# Fitting a minibinder to a halobacterial UBC domain

A protein surface that mixes small nonpolar side chains with threonines and charged groups poses a chemical problem. A binder must cover the nonpolar atoms closely without leaving buried polar groups short of partners. The site considered here, on a UBC core domain-containing protein from Halobacteria, presented such a mixture on helices bordered by a strand and loops.

Target sequence: MRDLLTGTTIKEQTWEASTWYEQDPERLRIEKKVMKERFPQFSIKIHGEELFWEGTLRSNSNNRYEVAIFYPNDYPYSAPEPYITDPDITQYNPPHIYANGQLCVFEQTDGTWERKSTAATMVTLIAPWIGAFEHWQETGYWPGPEAD

Starting minibinder, 67 residues: MKLKKVGSREMILKRPKKGDSIITEELYRDENGKSFMRIIQRDENGKVLASLLFEKDPSEELVKKYQ

Here is the predicted structure of the unmutated complex.
Amino acid sequence: MRDLLTGTTIKEQTWEASTWYEQDPERLRIEKKVMKERFPQFSIKIHGEELFWEGTLRSNSNNRYEVAIFYPNDYPYSAPEPYITDPDITQYNPPHIYANGQLCVFEQTDGTWERKSTAATMVTLIAPWIGAFEHWQETGYWPGPEAD
Amino acid sequence: MKLKKVGSREMILKRPKKGDSIITEELYRDENGKSFMRIIQRDENGKVLASLLFEKDPSEELVKKYQ
Repeated sequence: MRDLLTGTTIKEQTWEASTWYEQDPERLRIEKKVMKERFPQFSIKIHGEELFWEGTLRSNSNNRYEVAIFYPNDYPYSAPEPYITDPDITQYNPPHIYANGQLCVFEQTDGTWERKSTAATMVTLIAPWIGAFEHWQETGYWPGPEAD
Repeated sequence: MKLKKVGSREMILKRPKKGDSIITEELYRDENGKSFMRIIQRDENGKVLASLLFEKDPSEELVKKYQ
């Protein structure tokens, strides 16, 4: 253990609640590189210690969706957490959304998330979720198995 | 509007309990060079479950060239 108050002379990560991106800055570099290559309309933001991506998807039906993707504290062992921040879709009580507004793009406990995936992977899952949401708003039917 | 497909890529989302899902990304351009992307989710048999066609924002560098 090092004396963190004096700014230790040895470059070690602290053993206190350091963020994942301070512990593994190379992973953050990869996250940024991949998102810039695939979805440059997304910008990385930080509020306090919360790191997240923010961007807009405009569907061909001319609906605009503001999307946020938050990194969990144990990233990359847990998947990023996607939200639609505008419009407020929670008022429609759609299927495949958690009580806190997080989109359910896959079953979180069944091993679907792979640690080699990045936040850009999440954008590729959010887009079809929005398509299903728009279809559901028009028809009342969510494509695919409801319970799953 | 007339879209020309310029490329695609595919990934497989492994789902242990529900069977694999196939995610296809298709990049398109219109006559003016504006980009669009369609992302398609299919079940393991290739049946389309959902998709979204959306505008792909131009890069900041490209936007600056036309302002």

All structures and outcomes below were predicted by computation, and none was measured in an experiment.

The starting binder laid its four strands against the site. Binder L13, I39 and L52 met the target helix bearing T124, L125, A127, P128, I130 and G131. The binder's fourth strand made backbone hydrogen bonds with target R58 and N60, and binder E25 formed a salt bridge with target R38. Each round introduced substitutions into the current lead, which at first was this starting design.

## Round 1: I39->Y and F54->M

Binder I39, on the third strand, rested against target F39, T124, A127 and P128, while binder F54, on the fourth, met target L57 and A127. With tyrosine and methionine in their places, the variant scored far below the current lead and was discarded. No reliable complex emerged. Tyrosine may have crowded the helix, or methionine may have poorly replaced a flat ring, but the effects could not be separated.

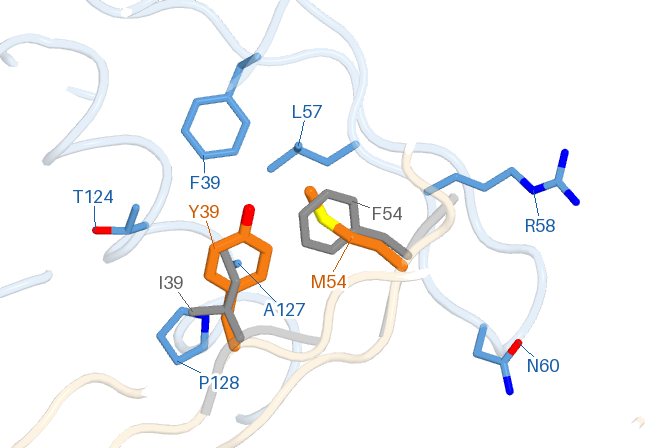
Binder I39->Y and F54->M near target F39, L57 and A127, with old side chains in gray, new ones in orange and target residues in blue. Throughout, dashed lines are the polar contacts of just the one model drawn; only those that persist from model to model count as bonds in the text.

## Round 2: L53->E

On the fourth strand, binder L53 lay against target N60 and shared a backbone hydrogen bond with it. Glutamate here was predicted to be deleterious, so leucine stayed. Both interactions with N60 survived, but neighboring binder F54 lost contact with target A127. Glutamate, a weaker strand former, may have altered how this edge of the sheet sat.

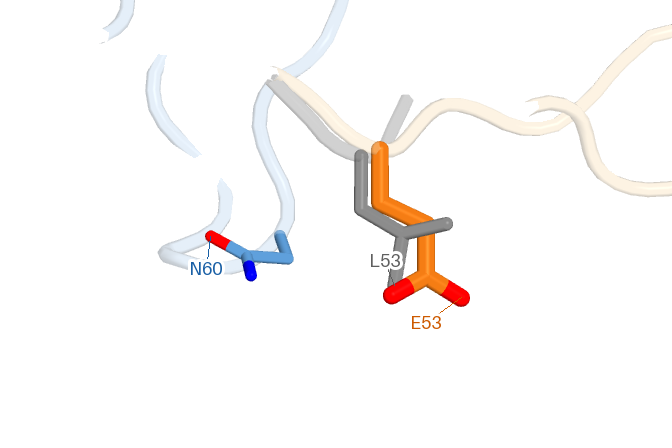
Binder L53->E beside target N60.

## Round 3: L53->F

The same leucine, the partner of target N60, was changed to phenylalanine. The result was a poorer predicted binder and was set aside. The N60 interactions again persisted, yet binder L13, L52 and F54 parted from target L125, S59 and A127, respectively. Charged and aromatic replacements had both disturbed packing elsewhere, suggesting that this position influenced the seating of the sheet.

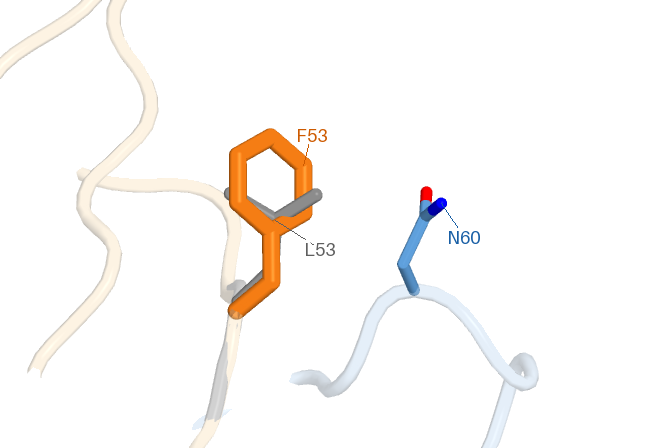
Binder L53->F beside target N60.

## Round 4: L13->E

Binder L13, on the first strand, touched target T112 and L125. Its replacement by glutamate was computed to be strongly unfavorable and was rejected. The binder could no longer be placed with confidence. A likely reason was the cost of stripping water from a carboxylate next to the nonpolar target L125.

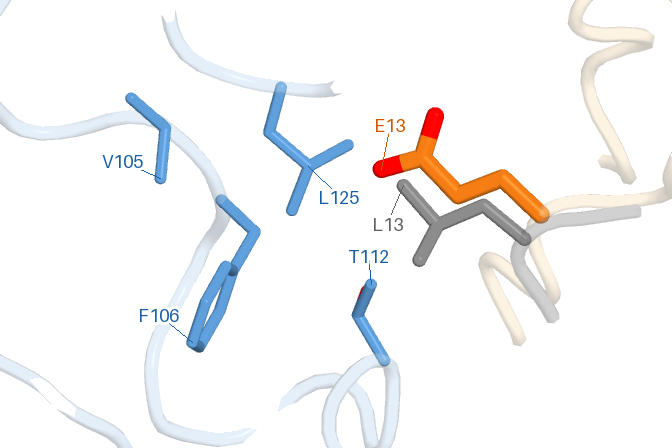
Binder L13->E with target V105, F106, T112 and L125.

## Round 5: L13->M

Methionine next replaced the leucine that met target T112 and L125. This variant scored below the current lead, which was retained. Methionine reached the same partners, but binder I23 lost its contact with target L125. The longer, more flexible chain perhaps supported the local packing less well than leucine did.

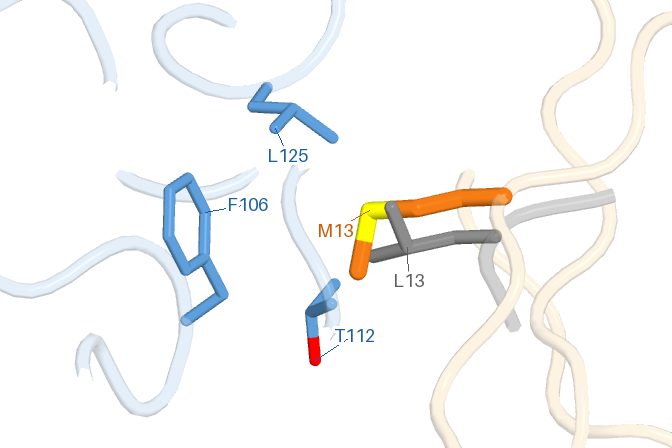
Binder L13->M with target F106, T112 and L125.

## Round 6: F54->I and E55->W

Binder F54 contacted target L57 and A127, and binder E55 lay along target R58, joined to it by a backbone hydrogen bond. The predicted effect of introducing isoleucine and tryptophan was strongly negative, and neither was kept.

Both new residues met target F39 instead, with tryptophan also reaching target P40. The backbone bonds to target R58 and N60 disappeared, as did the contact of binder I23 with target L125. New interactions, including a salt bridge from binder K18 to target D148 and a hydrogen bond from binder E25 to target T124, apparently could not compensate for the displaced strand.

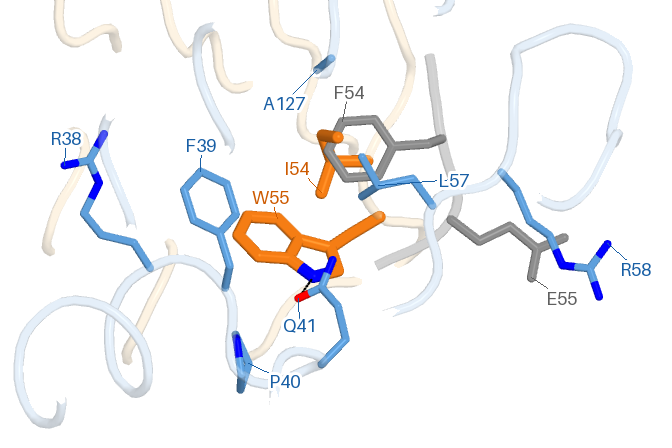
Binder F54->I and E55->W among target F39, P40, L57, R58 and A127.

## Round 7: L52->S

Binder L52, on the fourth strand, nestled among target S59, A127, I130 and G131. Serine made the design a much poorer predicted binder, so leucine remained. No dependable binding arrangement was found. Alanine and glycine leave room on a helix surface for a partner's side chain, and a small polar serine probably could not fill that space.

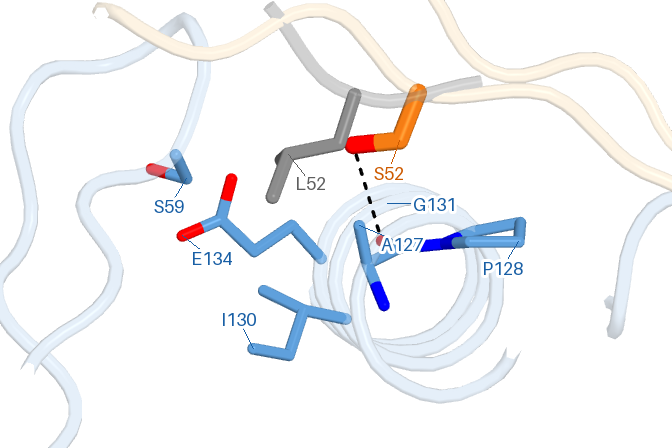
Binder L52->S near target S59, A127, I130 and G131.

## Round 8: P16->E and I39->L

Binder P16 sat in a loop against target D110 and G111, while binder I39 covered target F39, T124, A127 and P128. Together, glutamate and leucine were predicted to be highly deleterious and were dropped. With no trustworthy complex to inspect, the cause remained open. Glutamate might have been repelled by target D110, and leucine, which branches farther from the backbone than isoleucine, might have fitted poorly.

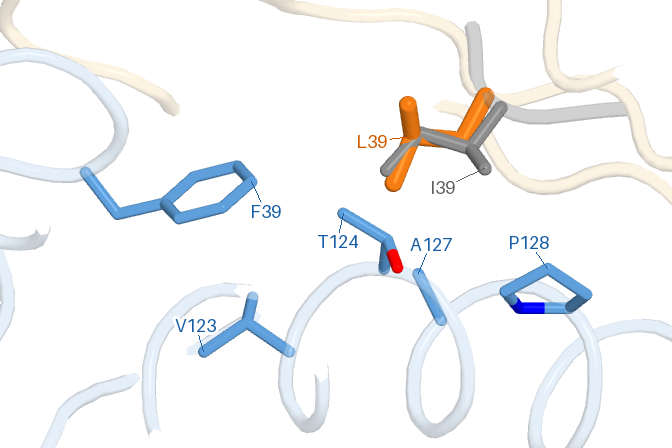
Binder I39->L facing target F39, T124, A127 and P128.

## Round 9: I39->T

Threonine alone replaced the isoleucine lying against target F39, T124, A127 and P128. The substitution was predicted to be roughly neutral, and the current lead kept isoleucine. Threonine lost target F39 but held the other partners, while target T124 gained a contact with binder I23 and a hydrogen bond from binder E25. Like isoleucine, threonine branches at its beta carbon, so a similar shape may explain the tolerance.

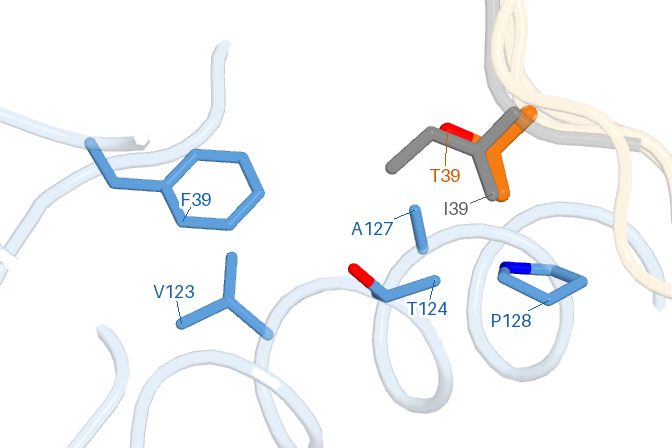
Binder I39->T facing target F39, T124, A127 and P128.

## Round 10: R9->T and L52->I

Binder R9, on the first strand, placed a positive charge near target R38, and binder L52 met target S59, A127, I130 and G131. The variant carrying threonine and isoleucine scored far below the current lead and was not adopted. Its position on the target was uncertain. Removing a like charge should help in principle, so altered branching at position 52 was a plausible cause, although neither substitution was tried alone.

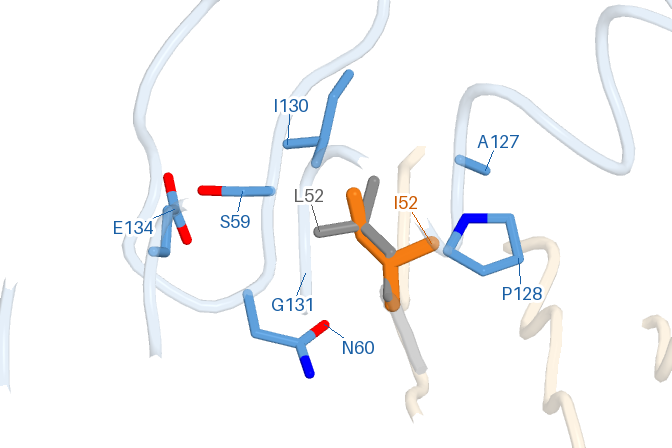
Binder L52->I near target S59, A127, I130 and G131.

## Round 11: L13->I

Binder L13, in contact with target T112 and L125, was exchanged for its isomer. The exchange was computed to be unfavorable, leaving leucine in place. Isoleucine only grazed those partners, and binder P16 and I23 lost their contacts with target D110 and L125, respectively. Taken with glutamate and methionine, this suggested a need for leucine's particular shape as well as its nonpolar character.

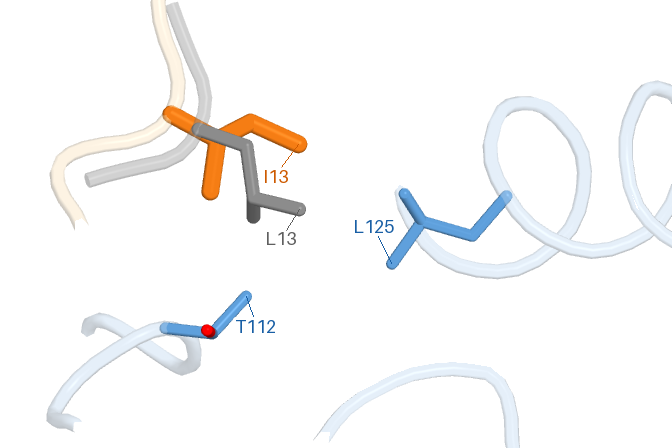
Binder L13->I with target T112 and L125.

## Round 12: R9->Q and I39->H

Glutamine replaced binder R9 near target R38, and histidine replaced binder I39 against target F39, T124, A127 and P128. The predicted effect was negative and large, and the pair was discarded. No well-defined complex was obtained. Histidine, like tyrosine, may have put a ring where a compact branched group fitted, but a contribution from glutamine could not be excluded.

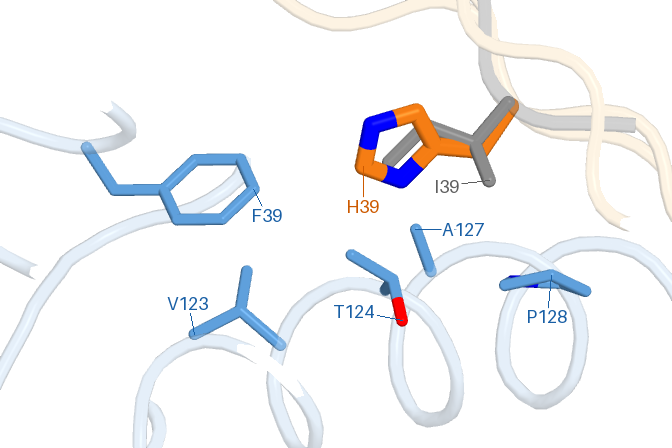
Binder I39->H facing target F39, T124, A127 and P128.

## Round 13: P16->R and S51->M

Binder P16 contacted target D110 and G111, whereas binder S51, on the fourth strand, only brushed target P128 and G131. Arginine and methionine gave a poorer predicted binder and were not carried forward. Arginine made only glancing contact with target D110, G111 and T112, and methionine remained as marginal as serine. Binder L13 also lost target T112. The longer side chains seemed to add little while loosening existing packing.

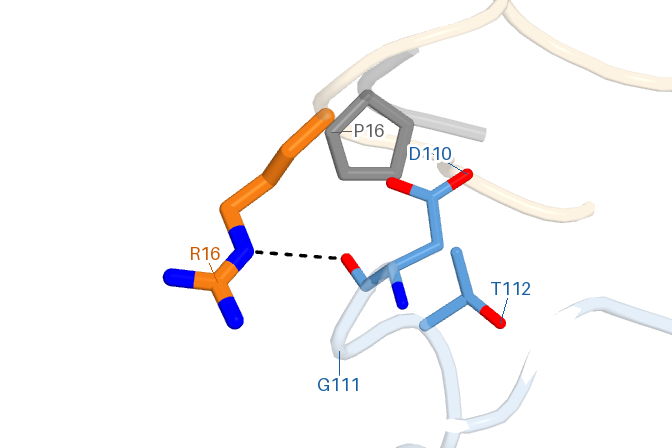
Binder P16->R beside target D110, G111 and T112.

## Round 14: P16->Q and E25->S

Binder P16 lay against target D110 and G111, and binder E25, on the second strand, paired with target R38 and touched target T124. Glutamine and serine together were computed to be very unfavorable, and the current lead stood. The variant had no reliable placement. Serine could not preserve the salt bridge, which offered a likely explanation, though the loop substitution may also have mattered.

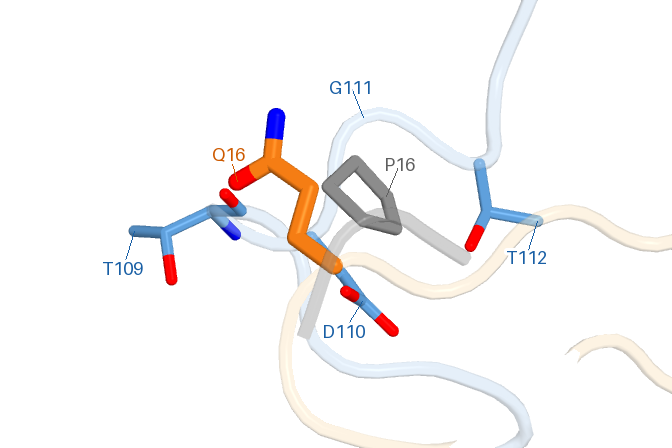
Binder P16->Q beside target T109, D110, G111 and T112.

## Round 15: M11->H

Binder M11, on the first strand, rested on target T121. With histidine here, the variant scored above the current lead and replaced it. Histidine lay against target T124 and formed a hydrogen bond with it, although binder F54 lost contact with target A127. Threonine offers both a methyl and a hydroxyl group, so a ring able to pack and hydrogen-bond may have suited this spot better than methionine.

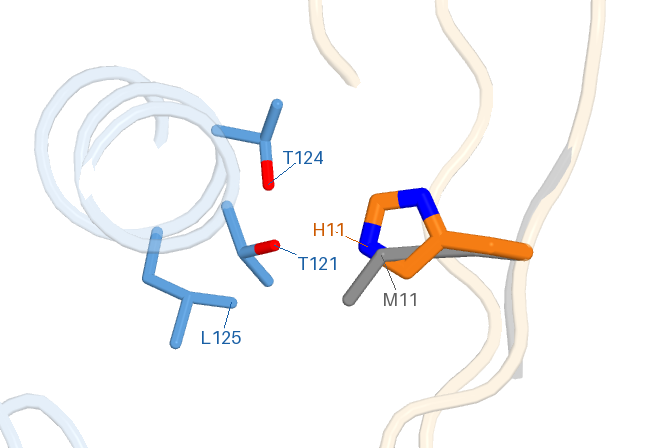
Binder M11->H near target T121, T124 and L125.

## Round 16: P16->N and S21->L

In the current lead, now carrying H11, binder P16 touched target D110 and G111, while binder S21, on the second strand, had no consistent partner. Asparagine and leucine were jointly predicted to be beneficial, and this variant became the current lead.

Asparagine stayed against target D110, and leucine lightly brushed target L125. Meanwhile, binder I23, A50 and L62 lost contacts with target L125, A132 and R38, respectively. These contacts did not explain the gain. Asparagine may have suited the loop's turn, or leucine the strand, but neither could be credited alone.

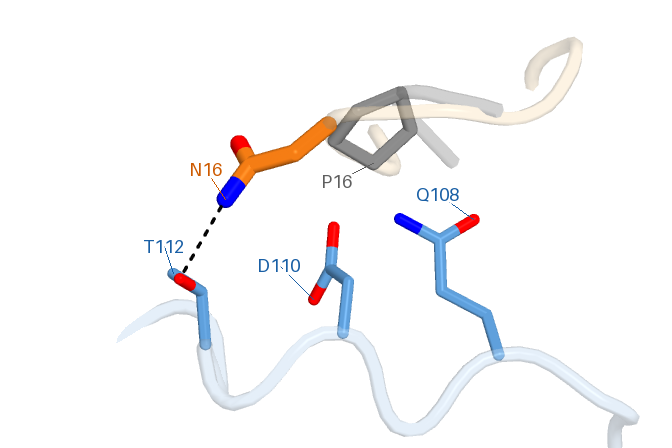
Binder P16->N near target Q108, D110 and T112, with the old binder superimposed on the new pose.

## Round 17: R15->T and F54->V

Binder R15, in a loop, had no lasting contact with the target, while binder F54 met target L57 and A127 in the current lead. Threonine and valine produced a much poorer predicted binder and were rejected. Threonine only skimmed target D110, and valine scarcely reached target L57 and R58. Binder E55 lost its packing against target R58, although binder I23 and L52 regained target L125 and S59, respectively. Valine was perhaps too short to replace the ring, but its effect was not isolated.

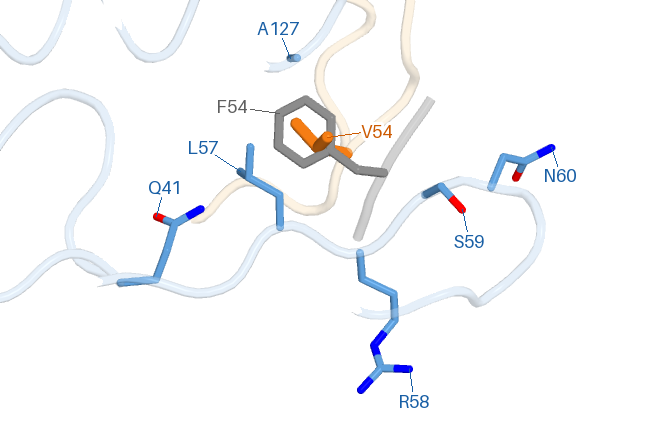
Binder F54->V near target L57, R58 and A127.

## The resulting design

The best design came from round 16. It carried M11->H, P16->N and S21->L, and scored far above the starting design.

Final sequence: MKLKKVGSREHILKRNKKGDLIITEELYRDENGKSFMRIIQRDENGKVLASLLFEKDPSEELVKKYQ

Its interface was predicted with confidence. Binder H11 still lay against target T124, although the hydrogen bond seen in round 15 was no longer evident, and binder L13 met target T121 and L125. At the margins, binder K14 touched target E114, and binder K65, on the helix, formed a salt bridge with target E37.

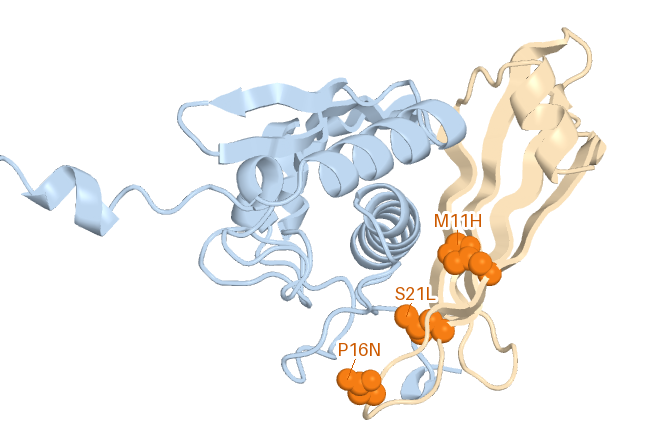
The whole final complex, with the target in pale blue, the binder in pale orange and the side chains changed by M11->H, P16->N and S21->L as orange spheres.

## What the target wants from a binder

The predictions favored closely fitted side chains over the target helix spanning T121 to G131. Leucine was preferred at binder position 13, where even methionine and isoleucine fell short, and at position 52, beside target A127, I130 and G131. Binder position 39 accepted isoleucine or threonine, suggesting a compact, beta-branched residue. Variants with leucine or a ring there fared much worse, though each carried a second substitution.

At the sheet's edge, the favored designs kept binder L53, F54 and E55, with backbone hydrogen bonds to target N60 and R58. They also kept the salt bridge from binder E25 to target R38. The evidence for F54, E55 and E25 came only from paired substitutions. Histidine at binder position 11 was favored on its own, whereas N16 and L21 were favored as a pair.

The predictions argued against a negative charge at binder position 13, a small polar residue at position 52, and changes that unseated the fourth strand. Preserving side-chain shape and backbone pairing appeared more useful than adding bulk.